Side-chain replacements in a nanobody against collagen XXI

The target, a domain of the human collagen XXI alpha-1 chain (UniProt Q96P44): GFDILLGLDVNKKVKKRIQLSPKKIKGYEVTSKVDLSELTSNVFPEGLPPSYVFVSTQRFKVKKIWDLWRILTIDGRPQIAVTLNGVDKILLFTTTSVINGSQVVTFANPQVKTLFDEGWHQIRLLVTEQDVTLYIDDQQIENKPLHPVLGILINGQTQIGKYSGKEETVQFDVQKLRIYCDP

The starting nanobody: EVQLVESGGGVVQPGGSLRLSCAASGFTFSIYSLFWYRQAAGIERELIAAIYSSGHTYYVDSVKGRFTISRDNSENTMYLQMNSLRAEDTGLYYCARKQYKLVYPSGTYETFHSWGQGTLVTVSS

Computed backbone of the complex, before any changes:
């Protein structure tokens, strides 16, 4: 698998660590002062395959709409985004589409609200050519169809922890942020 | 209020050089990506260069190697150094801050632009 935290140099950029036990440091405390951005060509030089798995483990207190992970075009348009909407307590997934260039899938199942309880939660998105399936804390929550996807453009930035539509960094804690791409 | 003010346009012979400036205010300049667009007569604005908050840059093929985008975060100013100018570079040059906002519940992204007024570059013999 590919570690997005390493790809964005989080270990160098984020000084604060979260210690889960006396001997184990398992996460990063991301403050609003850091910029977790990198050129997509440096992170995903071959782009992303049409099928992949996204896995993250985070906790946050943010009540606004923010992107846990996003891949932007050169002019800042989201091609891929995992968006946490703290206002309505829902999750949105943005990906590419042959129809209109992009598509947004909304996960509004009541079980999604558990992500917003300020505790640690694992998000897993299983993305195929036909659909996307959301898992929270190893429970399958919902499966939704996708229109056929396009490949991503790699000439923009890949970012984590940004307010939606903005460049300001969200304060949140993260242990894991990975992509699994099996041929 | 977001304000972007371009300056430095003018008339220059083919092969000449110009340096454009974009003075910015009303937002935290250092954390936003910024863009140069140009508009020739009768054509829609086209993106020509970008500079990210990190300092990384992007250029379209038609200007790559001839134009250099830069920023000075202490002066809240972005620059475009244009060298080896050609007649087809003639047009109105805009700096921009561009945002895509997710519009809920429709689930679409809508574009929001902050534009300057433009500065005219004319390349003629």
């Amino acid at each position: 698998g590919f570690d997005i935290l390493l790809g964005l140099d989080v270990n160098k950029k984020v000084k604060k660590r979260i210690q889960l036990s006396p001997k184990k440091i398992k996460g990063y405390e991301v403050t609003s002062k850091v910029d977790l951005s990198e050129l997509t060509s440096n992170v995903f030089p071959e782009g992303l395959p049409p099928s992949y798995v996204f896995v993250s483990t985070q906790r946050f207190k943010v009540k606004k709409i923010w992107d846990l992970w996003r891949i932007l075009t050169i002019d800042g348009r989201p091609q891929i985004a995992v968006t946490l909407n703290g206002v309505d307590k829902i999750l949105l997934f943005t990906t590419t589409s042959v129809i209109n260039g992009s598509q947004v899938v909304t996960f509004a199942n009541p079980q999604v609200k558990t992500l917003f309880d300020e505790g640690w939660h694992q998000i897993r998105l299983l993305v195929t050519e036909q659909d996307v399936t959301l898992y929270i804390d190893d429970q399958q929550i919902e499966n939704k169809p996708l229109h056929p996807v396009l490949g991503i453009l790699i000439n923009g930035q890949t970012q984590i922890g940004k307010y939606s539509g903005k460049e300001e960094t969200v304060q949140f804690d993260v242990q894991k942020l990975r992509i699994y791409c099996d041929p | 209020e977001v304000q972007l003010v371009e300056s430095g346009g003018g008339v220059v012979q083919p092969g000449g050089s110009l340096r454009l400036s974009c003075a910015a205010s009303g937002f935290t300049f250092s954390i936003y990506s910024l863009f140069w667009y140009r508009q020739a007569a009768g054509i829609e604005r086209e993106l020509i260069a970008a500079i990210y908050s990190s300092g990384h840059t992007y250029y379209v093929d038609s200007v790559k190697g001839r134009f250099t985008i830069s920023r000075d975060n202490s002066e809240n100013t972005m620059y475009l150094q244009m060298n080896s100018l050609r007649a087809e570079d003639t047009g109105l040059y805009y700096c921009a801050r561009k945002q895509y906002k997710l519009v809920y519940p429709s689930g679409t992204y809508e574009t929001f632009h902050s534009w300057g007024q433009g500065t005219l570059v004319t390349v003629s013999s």

The site combined a strand surface, including target Leu39, Ile90, Leu92 and Val104, with two charged loops, Ile74 to Pro78 and Ser164 to Glu168. The nanobody met it with all three complementarity-determining regions (CDRs). Numbering is sequential along each chain rather than by an antibody scheme, and residues belong to the nanobody unless marked as the target's. All structures and outcomes were predicted by computation, and none was tested experimentally.

The first mutant changed Gln99 to Met in CDR3 and was computed to be flat for binding against the starting baseline. Glutamine had hydrogen-bonded to the backbone of target Gly165, whereas methionine lay against target Lys166. The exchange appeared roughly even, and Gln99 stayed.

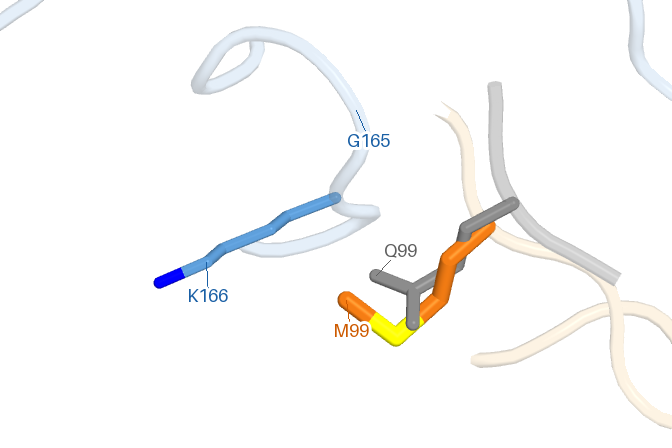
Gln99 to Met, with the old side chain in gray, the new one in orange, and target Gly165 and Lys166 in blue. Dashes in these pictures mark polar contacts in a single prediction; the text follows the consensus of the predictions, so the two can differ.

There was reason to expect that Gln99 to Glu made binding far stronger. Glutamate also gave up the bond to target Gly165, but formed a salt bridge with target Lys166. Since methionine had reached the same lysine without benefit, the negative charge was the likely advantage. Glu99 entered the baseline.

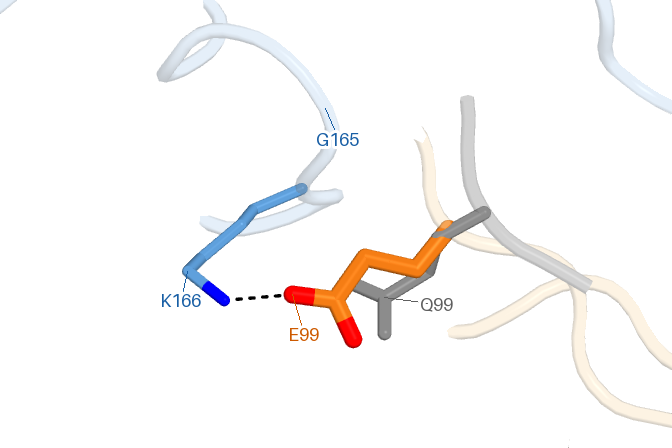
Gln99 to Glu, with target Gly165 and Lys166.

With His113 to Ser in CDR3, the predicted hold on the target probably loosened. Neither residue made a lasting contact, so any effect was presumably indirect. Elsewhere, Tyr100 traded hydrogen bonds with target Asp67 and Arg70 for others to the backbone of target Asp75 and Arg77. The replacement was dropped.

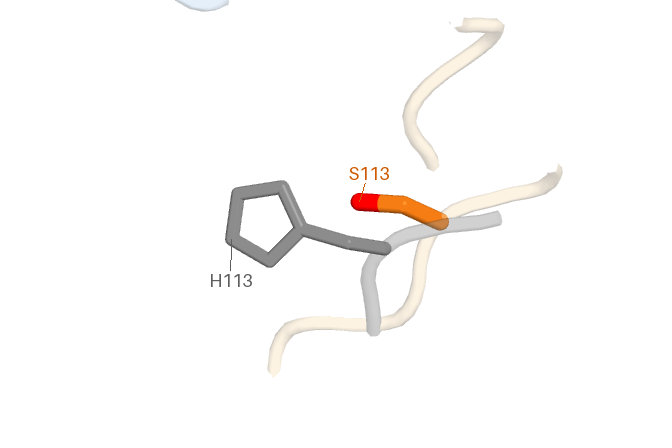
His113 to Ser, with no target residue near enough to draw.

Changing Gly107 to Ala in CDR3 left the baseline by far the better predicted binder. Glycine had only grazed target Val104, and the mutant could not be placed reliably on the target, so its contacts offered no explanation. Gly107 was kept.

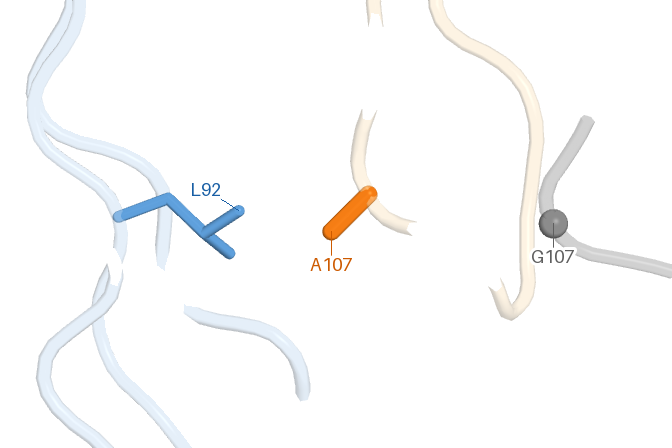
Gly107 to Ala near target Leu92, with the old binder superimposed on the new pose.

His113 to Asp was computed to be strongly positive for binding and joined the baseline. Like histidine, aspartate had no steady partner in this model. However, Ser33 gained hydrogen bonds to target Glu167 and Ser54 settled against target Ser37, while Lys98 lost its salt bridge to target Asp75. The added negative charge may have favored a small shift across the interface.

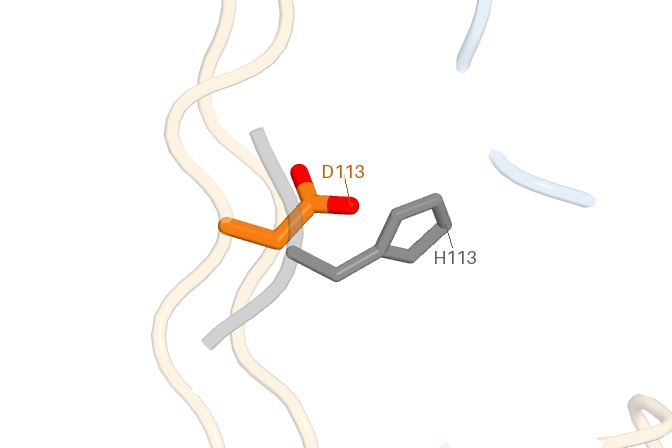
His113 to Asp, with no target residue within drawing range.

Phe35 to Trp in CDR1, together with Tyr58 to Met in CDR2, was expected to make binding neither stronger nor weaker. Tryptophan preserved the packing against target Asp75, reached target Gly76 and hydrogen-bonded to the backbone of target Ile74. Methionine still touched that isoleucine and added target Leu39 and Asn155. The extra contacts brought no evident net gain, and neither replacement was retained.

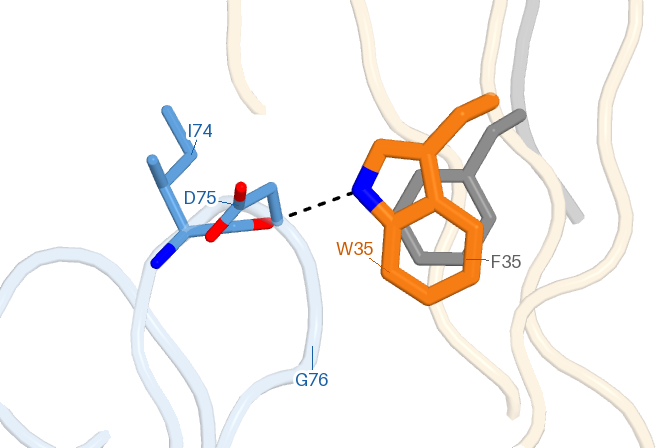
Phe35 to Trp, with target Ile74, Asp75 and Gly76.

With Ser54 to Leu in CDR2 and Tyr109 to Met in CDR3, the modelled hold loosened greatly. Serine had hydrogen-bonded to target Gln157, and tyrosine to target Thr94 while resting on target Pro78 and Val104. Leucine instead lay against target Asp35, and methionine against target Arg77 and Pro78. Losing both bonding hydroxyls was a plausible cause, though their shares could not be separated. The baseline stood.

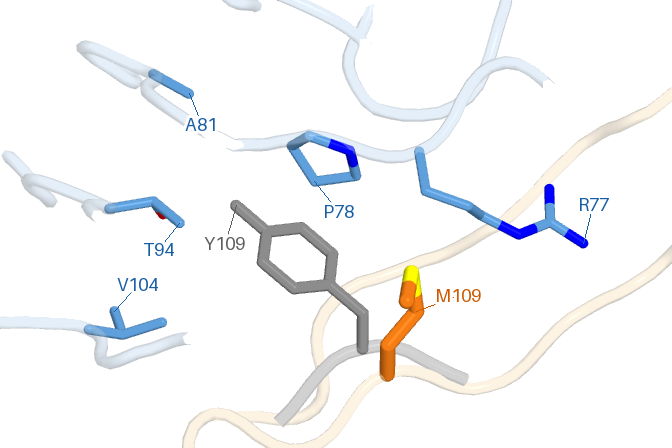
Tyr109 to Met, with target Arg77, Pro78, Ala81, Thr94 and Val104.

Combining Phe35 to Lys with Lys98 to Arg in CDR3 left the baseline much the better binder in prediction. Lys35 still touched target Asp75, and Arg98 formed a salt bridge with that aspartate, which Lys98 had only brushed. Yet Ser33 lost its hydrogen bonds to target Gln157 and Glu167. The new ion pair apparently did not cover the other costs, and both replacements were set aside.

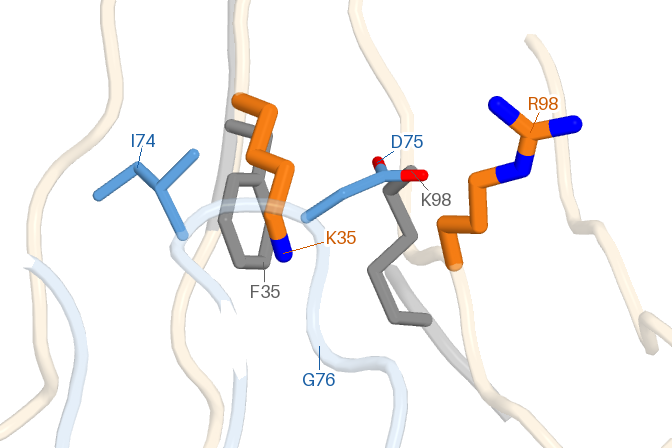
Phe35 to Lys and Lys98 to Arg, with target Ile74, Asp75 and Gly76.

Ile31 to Ala with Phe35 to Tyr, both in CDR1, was computed to be positive for binding, and the pair was carried forward. Isoleucine had pressed against target Glu168, whereas alanine scarcely reached target Glu167. Tyrosine lay on target Asp75 as phenylalanine had, and Lys98 gained a hydrogen bond to that residue's backbone. Withdrawing a hydrophobic group from an acidic loop may have helped, but this mutant alone could not assign the credit.

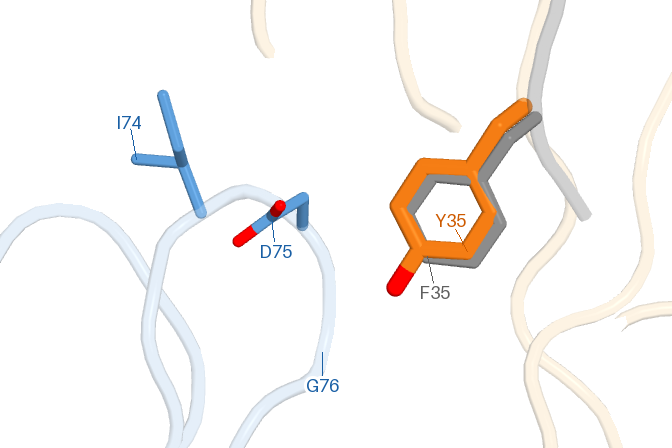
Phe35 to Tyr, with target Ile74, Asp75 and Gly76.

There was reason to expect that Gly107 to Leu neither strengthened nor weakened binding, and glycine remained. Leucine made fuller contact with target Val104, while Tyr32, Ser54 and Lys98 each lost a hydrogen bond. Tolerance of this larger residue argued against simple crowding as the explanation for the alanine result.

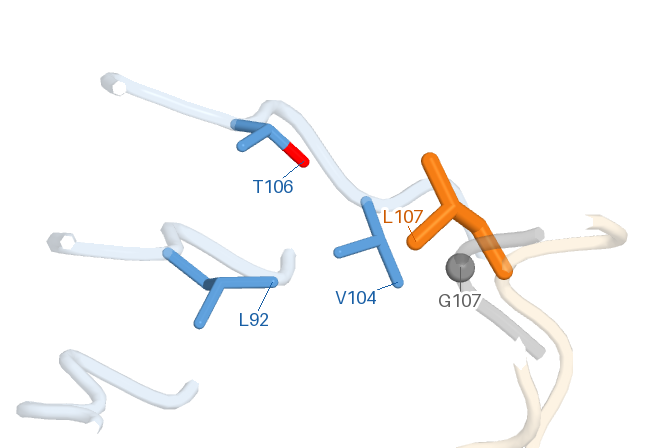
Gly107 to Leu, with target Leu92, Val104 and Thr106.

With Tyr104 to His in CDR3, the predicted hold was essentially unchanged. Tyrosine had rested on target Ile90 and Thr106. Histidine found no stable partner, but the backbone of neighboring Pro105 gained a hydrogen bond to target Thr106, perhaps in compensation. The baseline kept Tyr104.

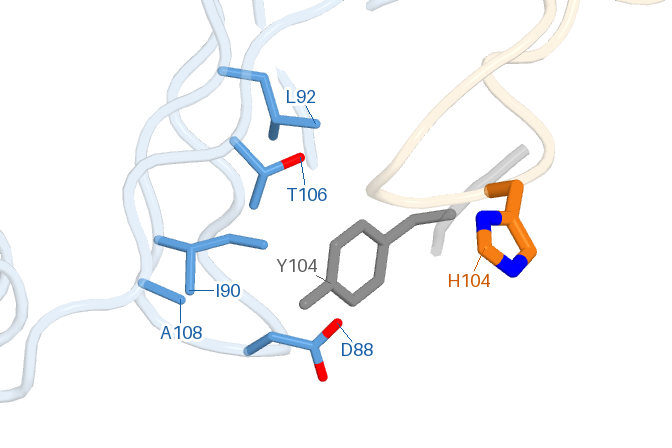
Tyr104 to His, with target Asp88, Ile90, Leu92, Thr106 and Ala108.

Introducing Ser33 to Thr and Tyr35 to Phe left the baseline far ahead as a predicted binder, and neither was adopted. Ser33 had hydrogen-bonded to target Gln157 and Glu167, and Tyr35 had lain on target Asp75. The mutant had no dependable binding geometry, so no new contacts could be read.

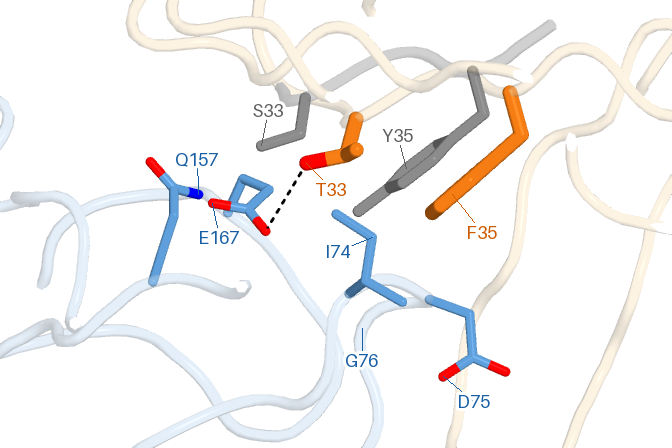
Ser33 to Thr and Tyr35 to Phe, with target Ile74, Asp75, Gly76, Gln157 and Glu167.

Tyr35 to Leu was computed to be strongly negative for binding and was discarded. Leucine still touched target Asp75, but Tyr32 lost its packing against target Lys166 and its hydrogen bonds to target Glu167 and Glu168. A flat ring at position 35 may have helped to seat the rest of CDR1.

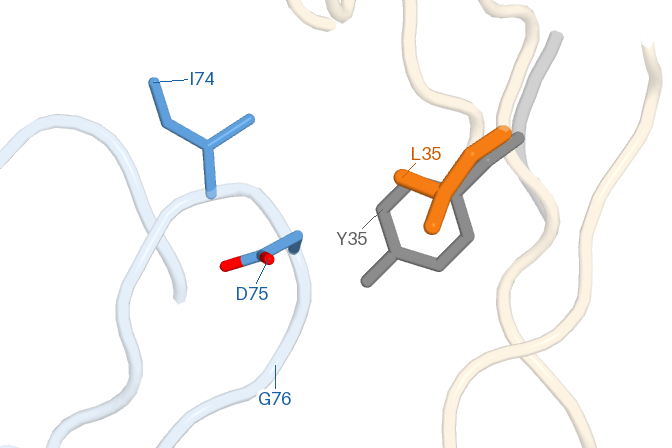
Tyr35 to Leu, with target Ile74, Asp75 and Gly76.

Tyr35 to Phe alone was expected to leave binding about as strong, and tyrosine stayed. The ring remained against target Asp75, although some hydrogen bonds lapsed elsewhere. The hydroxyl thus seemed dispensable, which pointed to Ile31 to Ala as the main source of the earlier paired gain, and to Ser33 to Thr as the cause of its pair's loss. Threonine's extra methyl group may have disturbed a closely fitted polar contact.

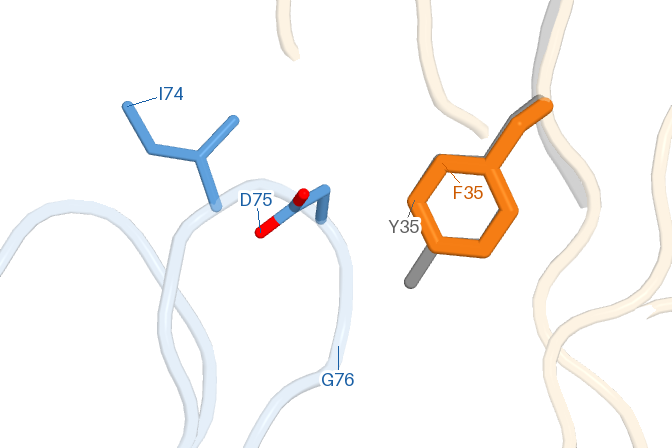
Tyr35 to Phe, with target Ile74, Asp75 and Gly76.

The best design of the series carried Ala31, Tyr35, Glu99 and Asp113, and was predicted to bind far better than the start. In its confidently modelled interface, Asp113 formed a salt bridge with target Arg77, a contact not seen when the replacement was introduced but a possible reason why aspartate fared better than histidine or serine.

Its sequence: EVQLVESGGGVVQPGGSLRLSCAASGFTFSAYSLYWYRQAAGIERELIAAIYSSGHTYYVDSVKGRFTISRDNSENTMYLQMNSLRAEDTGLYYCARKEYKLVYPSGTYETFDSWGQGTLVTVSS

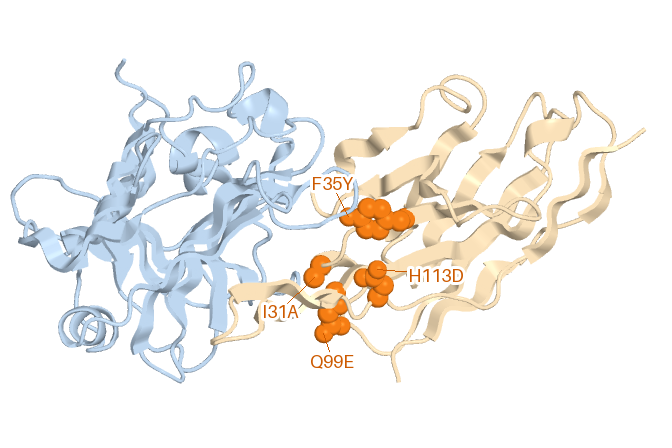
The final complex, with the target in pale blue, the nanobody in pale orange, and side chains that differ from the start as orange spheres.

Overall, the predictions favored acidic side chains at positions 99 and 113, facing target Lys166 and Arg77. In CDR1 they favored an aromatic ring at 35 against target Asp75, serine at 33 bridging target Gln157 and Glu167, and probably a small residue at 31. Tyr32, Tyr52, Tyr100 and Leu102 supplied further packing but were never varied, while position 104 tolerated histidine. The predictions disfavored leucine at 35, alanine at 107 and, by inference, threonine at 33. They also weighed against replacing the hydroxyl-bearing Ser54 and Tyr109 together with nonpolar residues, and against pairing Lys35 with Arg98 beside target Asp75.